Designing a nanobody against the recombinase XerD

The target is a segment of the Clostridium integrase/recombinase XerD, a member of a family of enzymes that cut and rejoin DNA.

Target sequence: MRKKLSMNKSNTMTFAMGFEEYIDNCKVRNLRSATIKRYKESINTIYKFIDSSTPLEELAKDTLDKFVINCKENLKINDVILHTYLRELKTLMYYFMRCDYIPTFKIQLTKVNKKPVETYTDG

Starting nanobody: EVQLVESGGGLVQPGGSLRLSCTASGMIGRILVMGWYRQAPGNQRELAATIFSSTGDLYADSVKGRFTISRDKNTVYLQMNSLKPEDTAVYYCHLFQRLRPRVFASYWGQGTQVTVSS

A model of the two together, with the target as the first chain:
């Protein structure tokens, strides 16, 4: 009886619509308001590099790699902050996979940031 | 079944203002998103502004600072200020709702014409 995703014709679920659905679901599951607030703040930065209107079906395995590259090229943030955005984006994408909004694939987040170049202290 | 009734379109000079409204009626579940998309002749329909029940509002870059979206229950409004000829389009009201767990529906209005011309 349960359908994976049911949309009436001529419709696409965008990244922002998926995020709204995720946050709405978090409120139903009694997640802490501070956690929800953190996601809402992080998403505004994420939208700078993954357009809010992006159809969910366009999210793929390489989405995080492109996000990392764009963040490093366009933001002066340390690896800790970048890793926080990646973890939150990973959580959101795995939610979409569990709901069958996008195909299932594994995201490997921590290997990119486990040995940050920024730990070299010349001065 | 849901009906979206739009109003407020029209002809206006550059620099002018219009206020669009759209009221949803019928089988209303949990509204997640209401908003406005627009389509100029020969173009694809594109986001103008949307307001989300839990995550706030979003604007296309081309309208930021000039358009303001707001919502009161089942009615969404778009205040359009400092209108430019490139804002000329048919504006469509959009509703995205959850009817049941994992069952969603989007609905579109018939569209209202906005024309910005001297």
């Amino acid at each position: 009886m349960r359908k994976k995703l049911s949309m009436n014709k001529s419709n696409t679920m965008t990244f922002a619509m998926g995020f709204e659905e995720y946050i709405d679901n978090c409120k139903v599951r009694n997640l802490r308001s501070a956690t929800i607030k953190r996601y809402k703040e992080s998403i505004n930065t994420i939208y700078k590099f993954i357009d809010s209107s992006t159809p969910l079906e366009e999210l793929a395995k390489d989405t995080l790699d492109k996000f990392v590259i764009n963040c490093k090229e366009n933001l002066k943030i340390n690896d800790v902050i970048l890793h926080t955005y990646l973890r939150e984006l990973k959580t959101l994408m795995y939610y979409f996979m569990r709901c069958d909004y996008i195909p299932t694939f594994k995201i490997q987040l921590t290997k990119v940031n486990k040995k940050p170049v920024e730990t070299y202290t010349d001065g | 079944e849901v009906q979206l009734v739009e109003s407020g379109g029209g002809l206006v000079q550059p620099g002018g203002s219009l206020r669009l409204s759209c009221t949803a009626s019928g089988m209303i579940g949990r509204i997640l998103v209401m908003g406005w998309y627009r389509q100029a002749p020969g173009n694809q329909r594109e986001l103008a502004a949307t307001i989300f029940s839990s995550t706030g509002d979003l604007y296309a870059d081309s309208v930021k600072g000039r358009f303001t979206i707001s919502r009161d229950k089942n009615t969404v409004y778009l205040q359009m200020n400092s209108l430019k000829p490139e804002d000329t389009a048919v504006y469509y009201c959009h509703l995205f709702q959850r009817l049941r767990p994992r069952v969603f529906a989007s609905y579109w209005g018939q569209g209202t014409q906005v024309t910005v011309s001297s």

The site is mostly helical. With residues numbered sequentially along each chain, the target presents an acidic cluster of Glu20, Glu21 and Asp24, bordered by the hydrophobic Met13, Ala16, Met17, Phe19 and Ile23. Target Lys27, Lys40 and Tyr47 lie toward one edge, and Cys99, Asp100 and Tyr101 toward another. The nanobody reaches this surface with all three binding loops, CDR1, CDR2 and CDR3.

All structures and binding outcomes here come from computation, and none has been measured. Each step makes one or more mutations in the template, meaning the best nanobody so far, and is judged against it.

1. What does Ser54Thr do in CDR2? It is predicted to weaken binding greatly. In the template, Ser54 hydrogen-bonds to target Glu20 through its hydroxyl, and to target Glu20 and Lys40 through its backbone. Threonine keeps a hydroxyl, yet the variant cannot be placed reliably on the target, which suggests that even an extra methyl group crowds this spot.

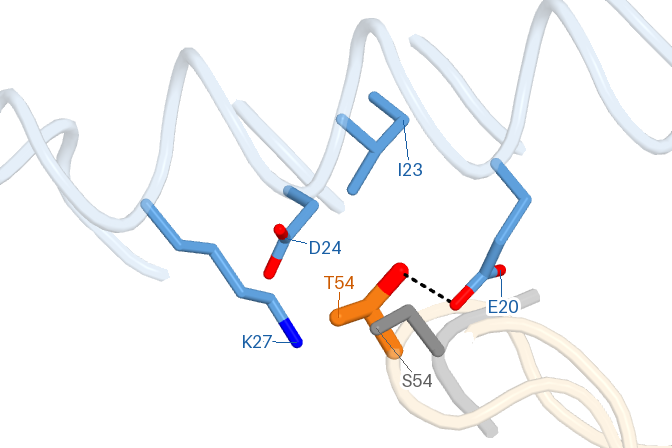
Ser54Thr near Glu20, Ile23, Asp24 and Lys27, with the old side chain gray, the new one orange and these target residues blue. In every panel, a dashed line is a polar contact in that particular model; a bond that most other predictions lack is treated as absent in the text.

2. How does the nanobody fare with Phe52Ile/Phe96Ile? The pair is expected to hurt badly. Phe52 in CDR2 rests against target Ala16, Met17 and Glu20, while Phe96 in CDR3 covers target Met13 and Met17. No dependable binding mode emerges with the isoleucines. They are still hydrophobic, but may lack the reach and flat faces of the rings.

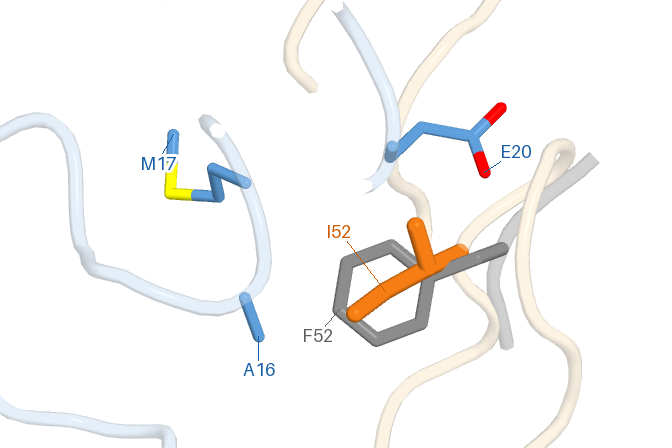
Phe52Ile laid onto the template's pose, beside target Ala16, Met17 and Glu20.

3. What follows from Ser54Phe? Predicted binding is far weaker, and the nanobody's position becomes uncertain. Phenylalanine removes the hydroxyl that bonds to target Glu20, and its ring probably cannot fit where the CDR2 backbone approaches the target so closely.

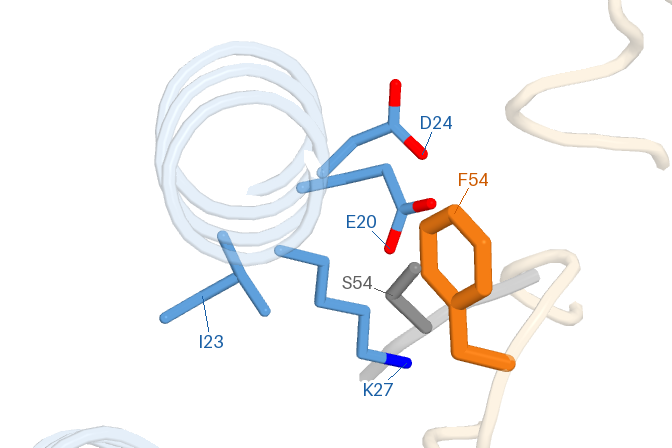
Ser54Phe laid onto the template's pose, among target Glu20, Ile23, Asp24 and Lys27.

4. Does Ser53Lys/Arg98His change the picture? Binding is expected to stay about the same, although the nanobody sits differently. In CDR2, the backbone bond from Ser53 to target Glu20 gives way to a lysine that only grazes target Asp24. In CDR3, Arg98 had a salt bridge to that aspartate, whereas His98 lies against target Asp100 and Tyr101 and bonds to the backbone of the former. The new contacts may simply offset the lost ones, and the template is kept.

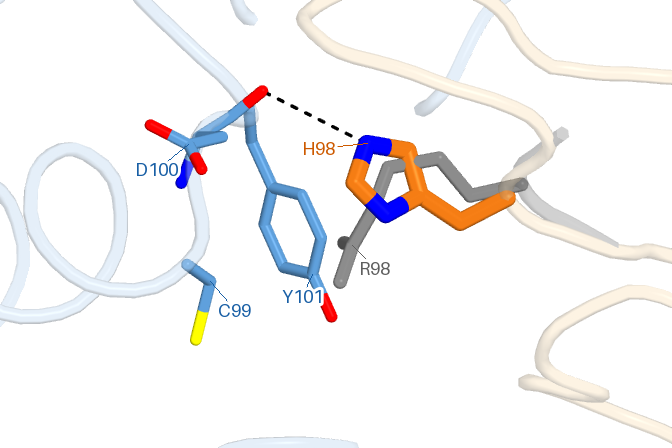
Arg98His near target Cys99, Asp100 and Tyr101, with the old nanobody laid onto the new pose.

5. What is the effect of Ser54Glu/Thr55Glu? A large loss of binding is predicted. Like its CDR2 neighbour Ser54, Thr55 holds target Glu20 with both backbone and hydroxyl, and it also nestles against target Phe19 and Ile23. The variant finds no convincing fit, plausibly because two longer, negative side chains replace hydrogen-bond donors around a carboxylate.

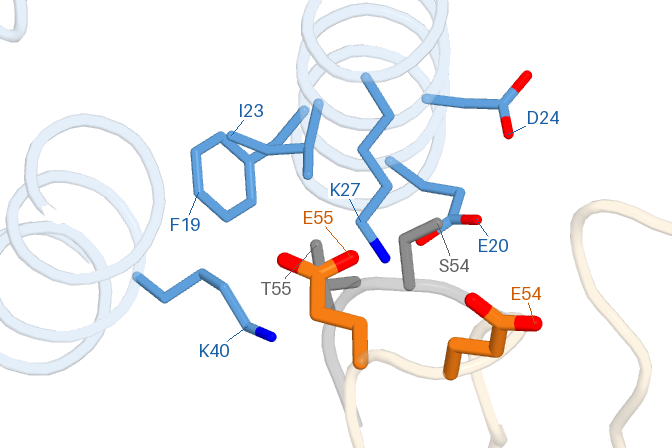
Ser54Glu/Thr55Glu laid onto the template's pose, with target residues including Glu20, Ile23 and Lys40.

6. Where does Ser53Asp/Thr55Val lead? It is expected to hurt, and the nanobody shifts. Both original CDR2 residues hydrogen-bond to target Glu20. The new Asp53 gains a salt bridge to target Lys27 but brings its negative charge close to target Glu20. Val55, with threonine's shape but no hydroxyl, merely brushes target Glu20, Ile43 and Asn44. Repulsion and lost hydrogen bonds seem to outweigh the new bridge.

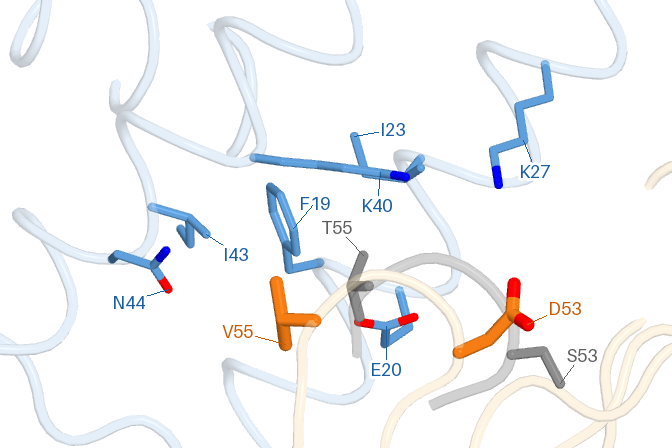
Ser53Asp/Thr55Val with target residues including Glu20, Lys27, Ile43 and Asn44.

7. What happens with Leu32Ala/Tyr107His? These mutations are predicted to weaken binding sharply, leaving no trustworthy arrangement of the complex. Leu32 in CDR1 lies across target Glu20, Glu21 and Asp24, so alanine may leave a gap. Tyr107 in CDR3 has no consistent contact with the target, but it could support its own loop, so either mutation may be responsible.

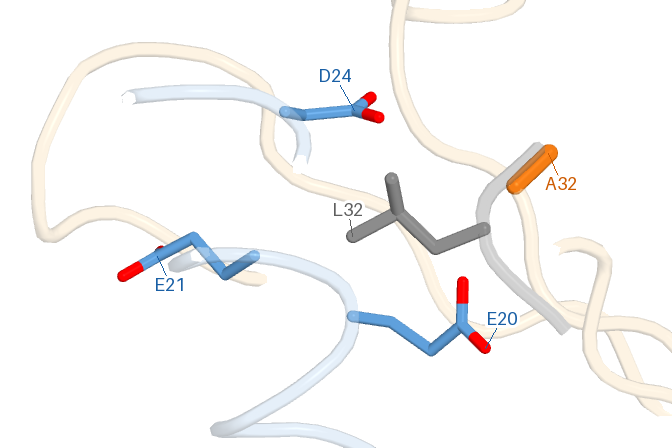
Leu32Ala facing target Glu20, Glu21 and Asp24.

8. How does CDR3 respond to Arg102Met/Tyr107Gln? The expected result is much weaker binding, with no well-defined placement. The nanobody's Arg102 touches target Cys99 and forms a salt bridge with target Asp100, which neutral methionine cannot do. That is a plausible cost, although the simultaneous loss of the nanobody's Tyr107 clouds the reading.

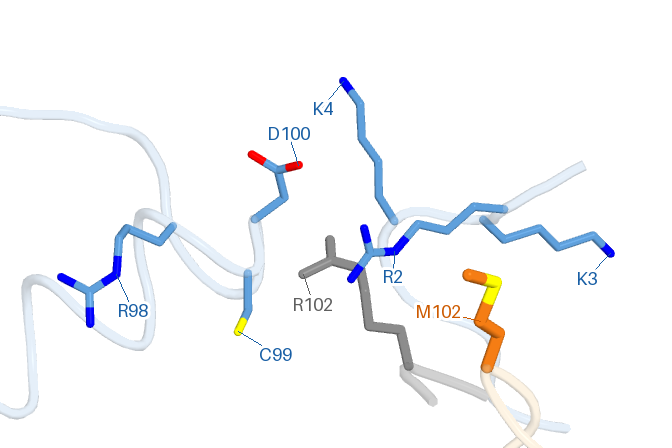
Arg102Met laid onto the template's pose, with target residues including Lys3, Cys99 and Asp100.

9. What comes of Arg30Asn in CDR1? Predicted binding is essentially unchanged. Arg30 leans on target Asp24 and pairs with its charge, while asparagine makes a hydrogen bond to the same residue. This particular salt bridge therefore appears dispensable, but the mutation is not carried forward.

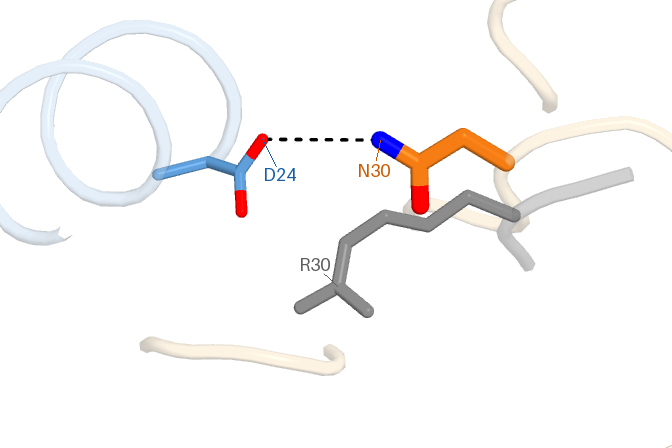
Arg30Asn next to target Asp24.

10. How does Thr55Ser/Arg98Asn compare with the template? It is expected to hurt severely, and the variant docks in no reliable way. Serine keeps the hydroxyl that bonds to target Glu20 but lacks the methyl group that probably meets target Phe19 and Ile23. Asparagine gives up the CDR3 salt bridge to target Asp24. The two costs cannot be separated here.

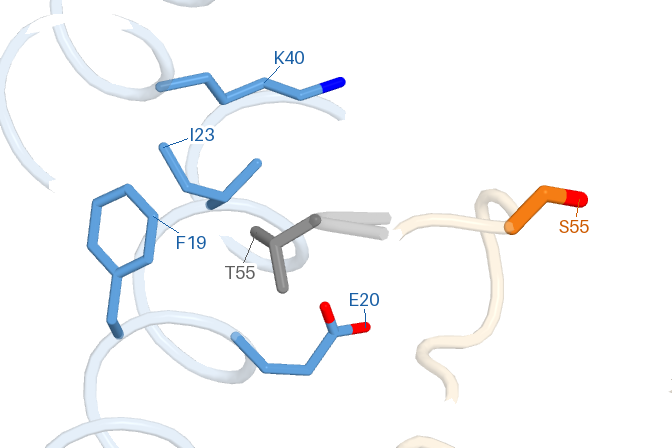
Thr55Ser laid onto the template's pose, beside target Phe19, Glu20, Ile23 and Lys40.

11. What does Leu32His/Ser54Gln bring? Modelled binding drops steeply, and no clear interface remains. Histidine may fit poorly where the CDR1 leucine spans the target's acidic cluster. Glutamine can form hydrogen bonds, but may be too long to reproduce serine's close grip on target Glu20.

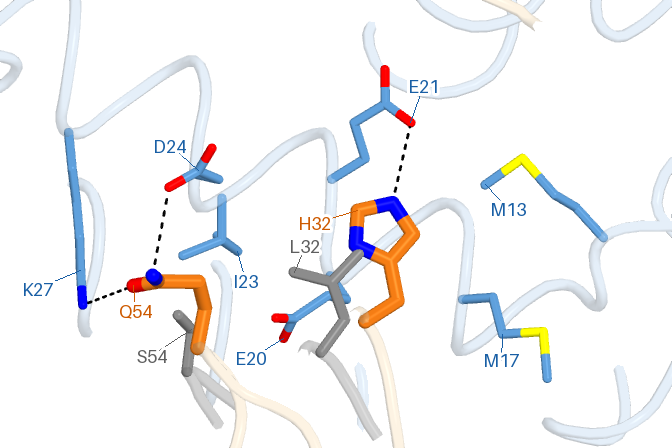
Leu32His/Ser54Gln with target residues including Glu20, Glu21, Asp24 and Lys27.

12. What is the result of Thr55Trp? This mutation is predicted to weaken binding markedly, and the complex cannot be modelled with confidence. Tryptophan offers more hydrophobic surface to target Phe19 and Ile23, but it removes the hydroxyl that bonds to target Glu20 and is probably too bulky for the space.

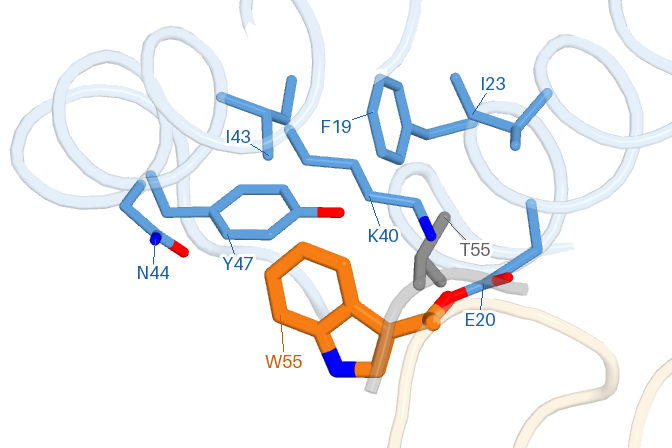
Thr55Trp with target residues including Phe19, Glu20, Ile23 and Tyr47.

13. How does the design fare with Leu32Arg/Phe96Trp? The pair is predicted to strengthen binding, and both mutations enter the template. Where leucine only lay against the acidic cluster, Arg32 forms salt bridges with target Glu20, Glu21 and Asp24. Trp96 keeps the contacts with target Met13 and Met17 and extends to Glu21. Meanwhile, the nanobody's Arg30 lets go of target Asp24. Better charge matching and a broader ring could both contribute, but neither is tested alone.

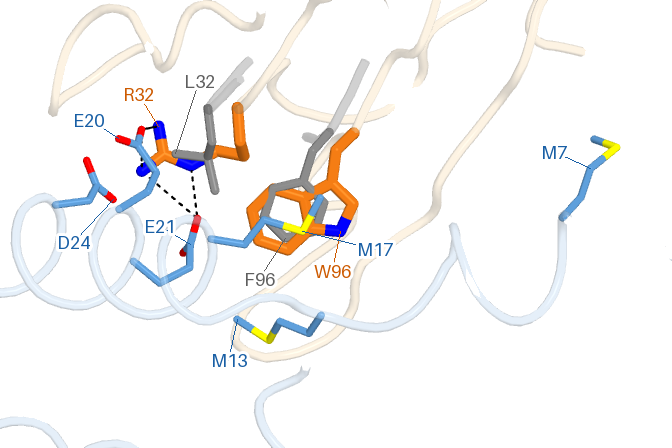
Leu32Arg/Phe96Trp with target residues including Met13, Met17, Glu20, Glu21 and Asp24.

14. What does Ser54Asp/Thr55Ser do to the new template? It is expected to hurt greatly, with no credible binding geometry. Both original residues bond to target Glu20 and touch target Ile23. Aspartate would put a negative charge beside that glutamate, while serine at position 55 would offer less surface to target Phe19 and Ile23.

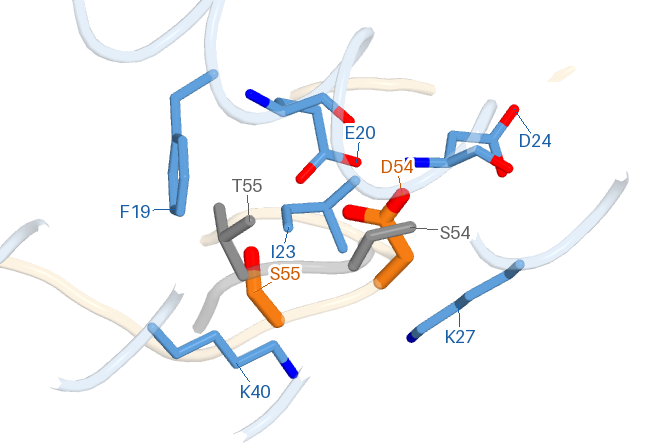
Ser54Asp/Thr55Ser laid onto the template's pose, with target residues including Phe19, Glu20 and Ile23.

15. What happens when CDR2 takes Phe52Leu/Thr55Leu? Computed binding is far weaker, and the nanobody's placement is unresolved. One leucine replaces the ring over target Ala16 and Met17, and the other removes a hydroxyl bonded to target Glu20. Hydrophobic character alone seems a poor substitute for specific shape and hydrogen bonding.

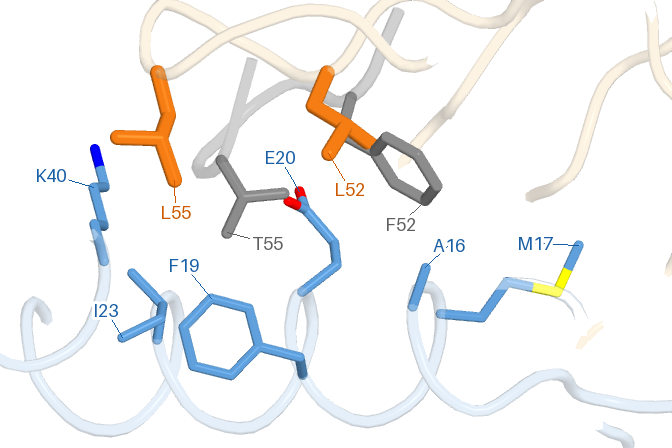
Phe52Leu/Thr55Leu laid onto the template's pose, with target residues including Ala16, Met17 and Glu20.

16. What is the effect of Val33Ala in CDR1? It is expected to help, and it joins the template. Neither valine nor alanine makes lasting contact with the target, so direct contacts do not explain the gain. Elsewhere, the nanobody's Ser54 gains a hydrogen bond to target Asp24, and its Trp96 now meets target Glu20. The smaller side chain may let the loops settle differently.

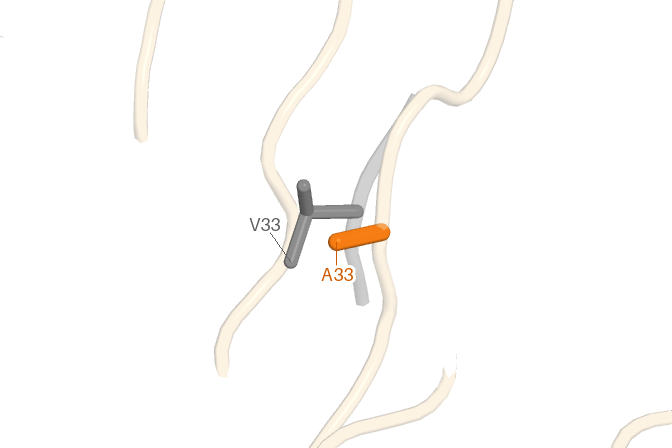
Val33Ala, with no target residue close enough to be drawn.

The best design overall carries Leu32Arg/Val33Ala/Phe96Trp. It is predicted to bind far better than the starting nanobody, and its interface is modelled with confidence.

Final nanobody: EVQLVESGGGLVQPGGSLRLSCTASGMIGRIRAMGWYRQAPGNQRELAATIFSSTGDLYADSVKGRFTISRDKNTVYLQMNSLKPEDTAVYYCHLWQRLRPRVFASYWGQGTQVTVSS

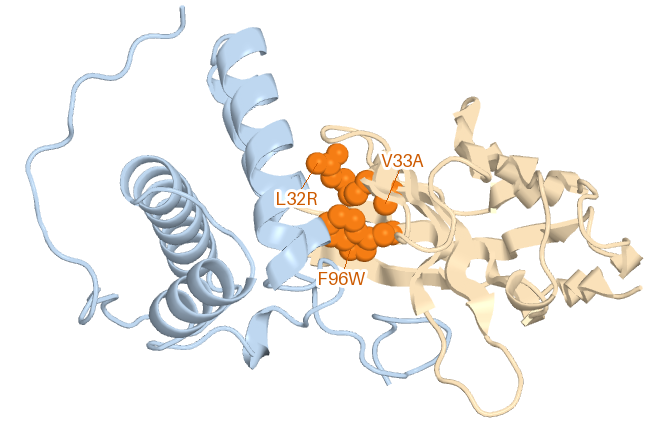
The whole final complex, with the target pale blue, the nanobody pale orange and the side chains of Leu32Arg/Val33Ala/Phe96Trp as orange spheres.

For this target, the predictions favor a binder that meets the acidic cluster with positive charge and the neighbouring methionines with aromatic rings. The nanobody's Arg32 bridges to target Glu20, Glu21 and Asp24, supported by its Arg98, while its Arg102 pairs with target Asp100. Its Phe52, Trp96 and Phe104 cover the patch around target Met13 and Met17, and its Leu58 rests on target Tyr47, although Leu58 and Phe104 are never varied. Alanine is preferred to valine at binder position 33, and position 30 appears not to need a charge.

In CDR2, the predictions favor keeping Ser53, Ser54 and Thr55, small polar residues whose backbones close around target Glu20. Every variant that alters binder position 54 or 55 is expected to bind more weakly, even when the change is conservative. Avoid added bulk or negative charge there, and be wary of trading the interface's aromatic rings for smaller aliphatic side chains.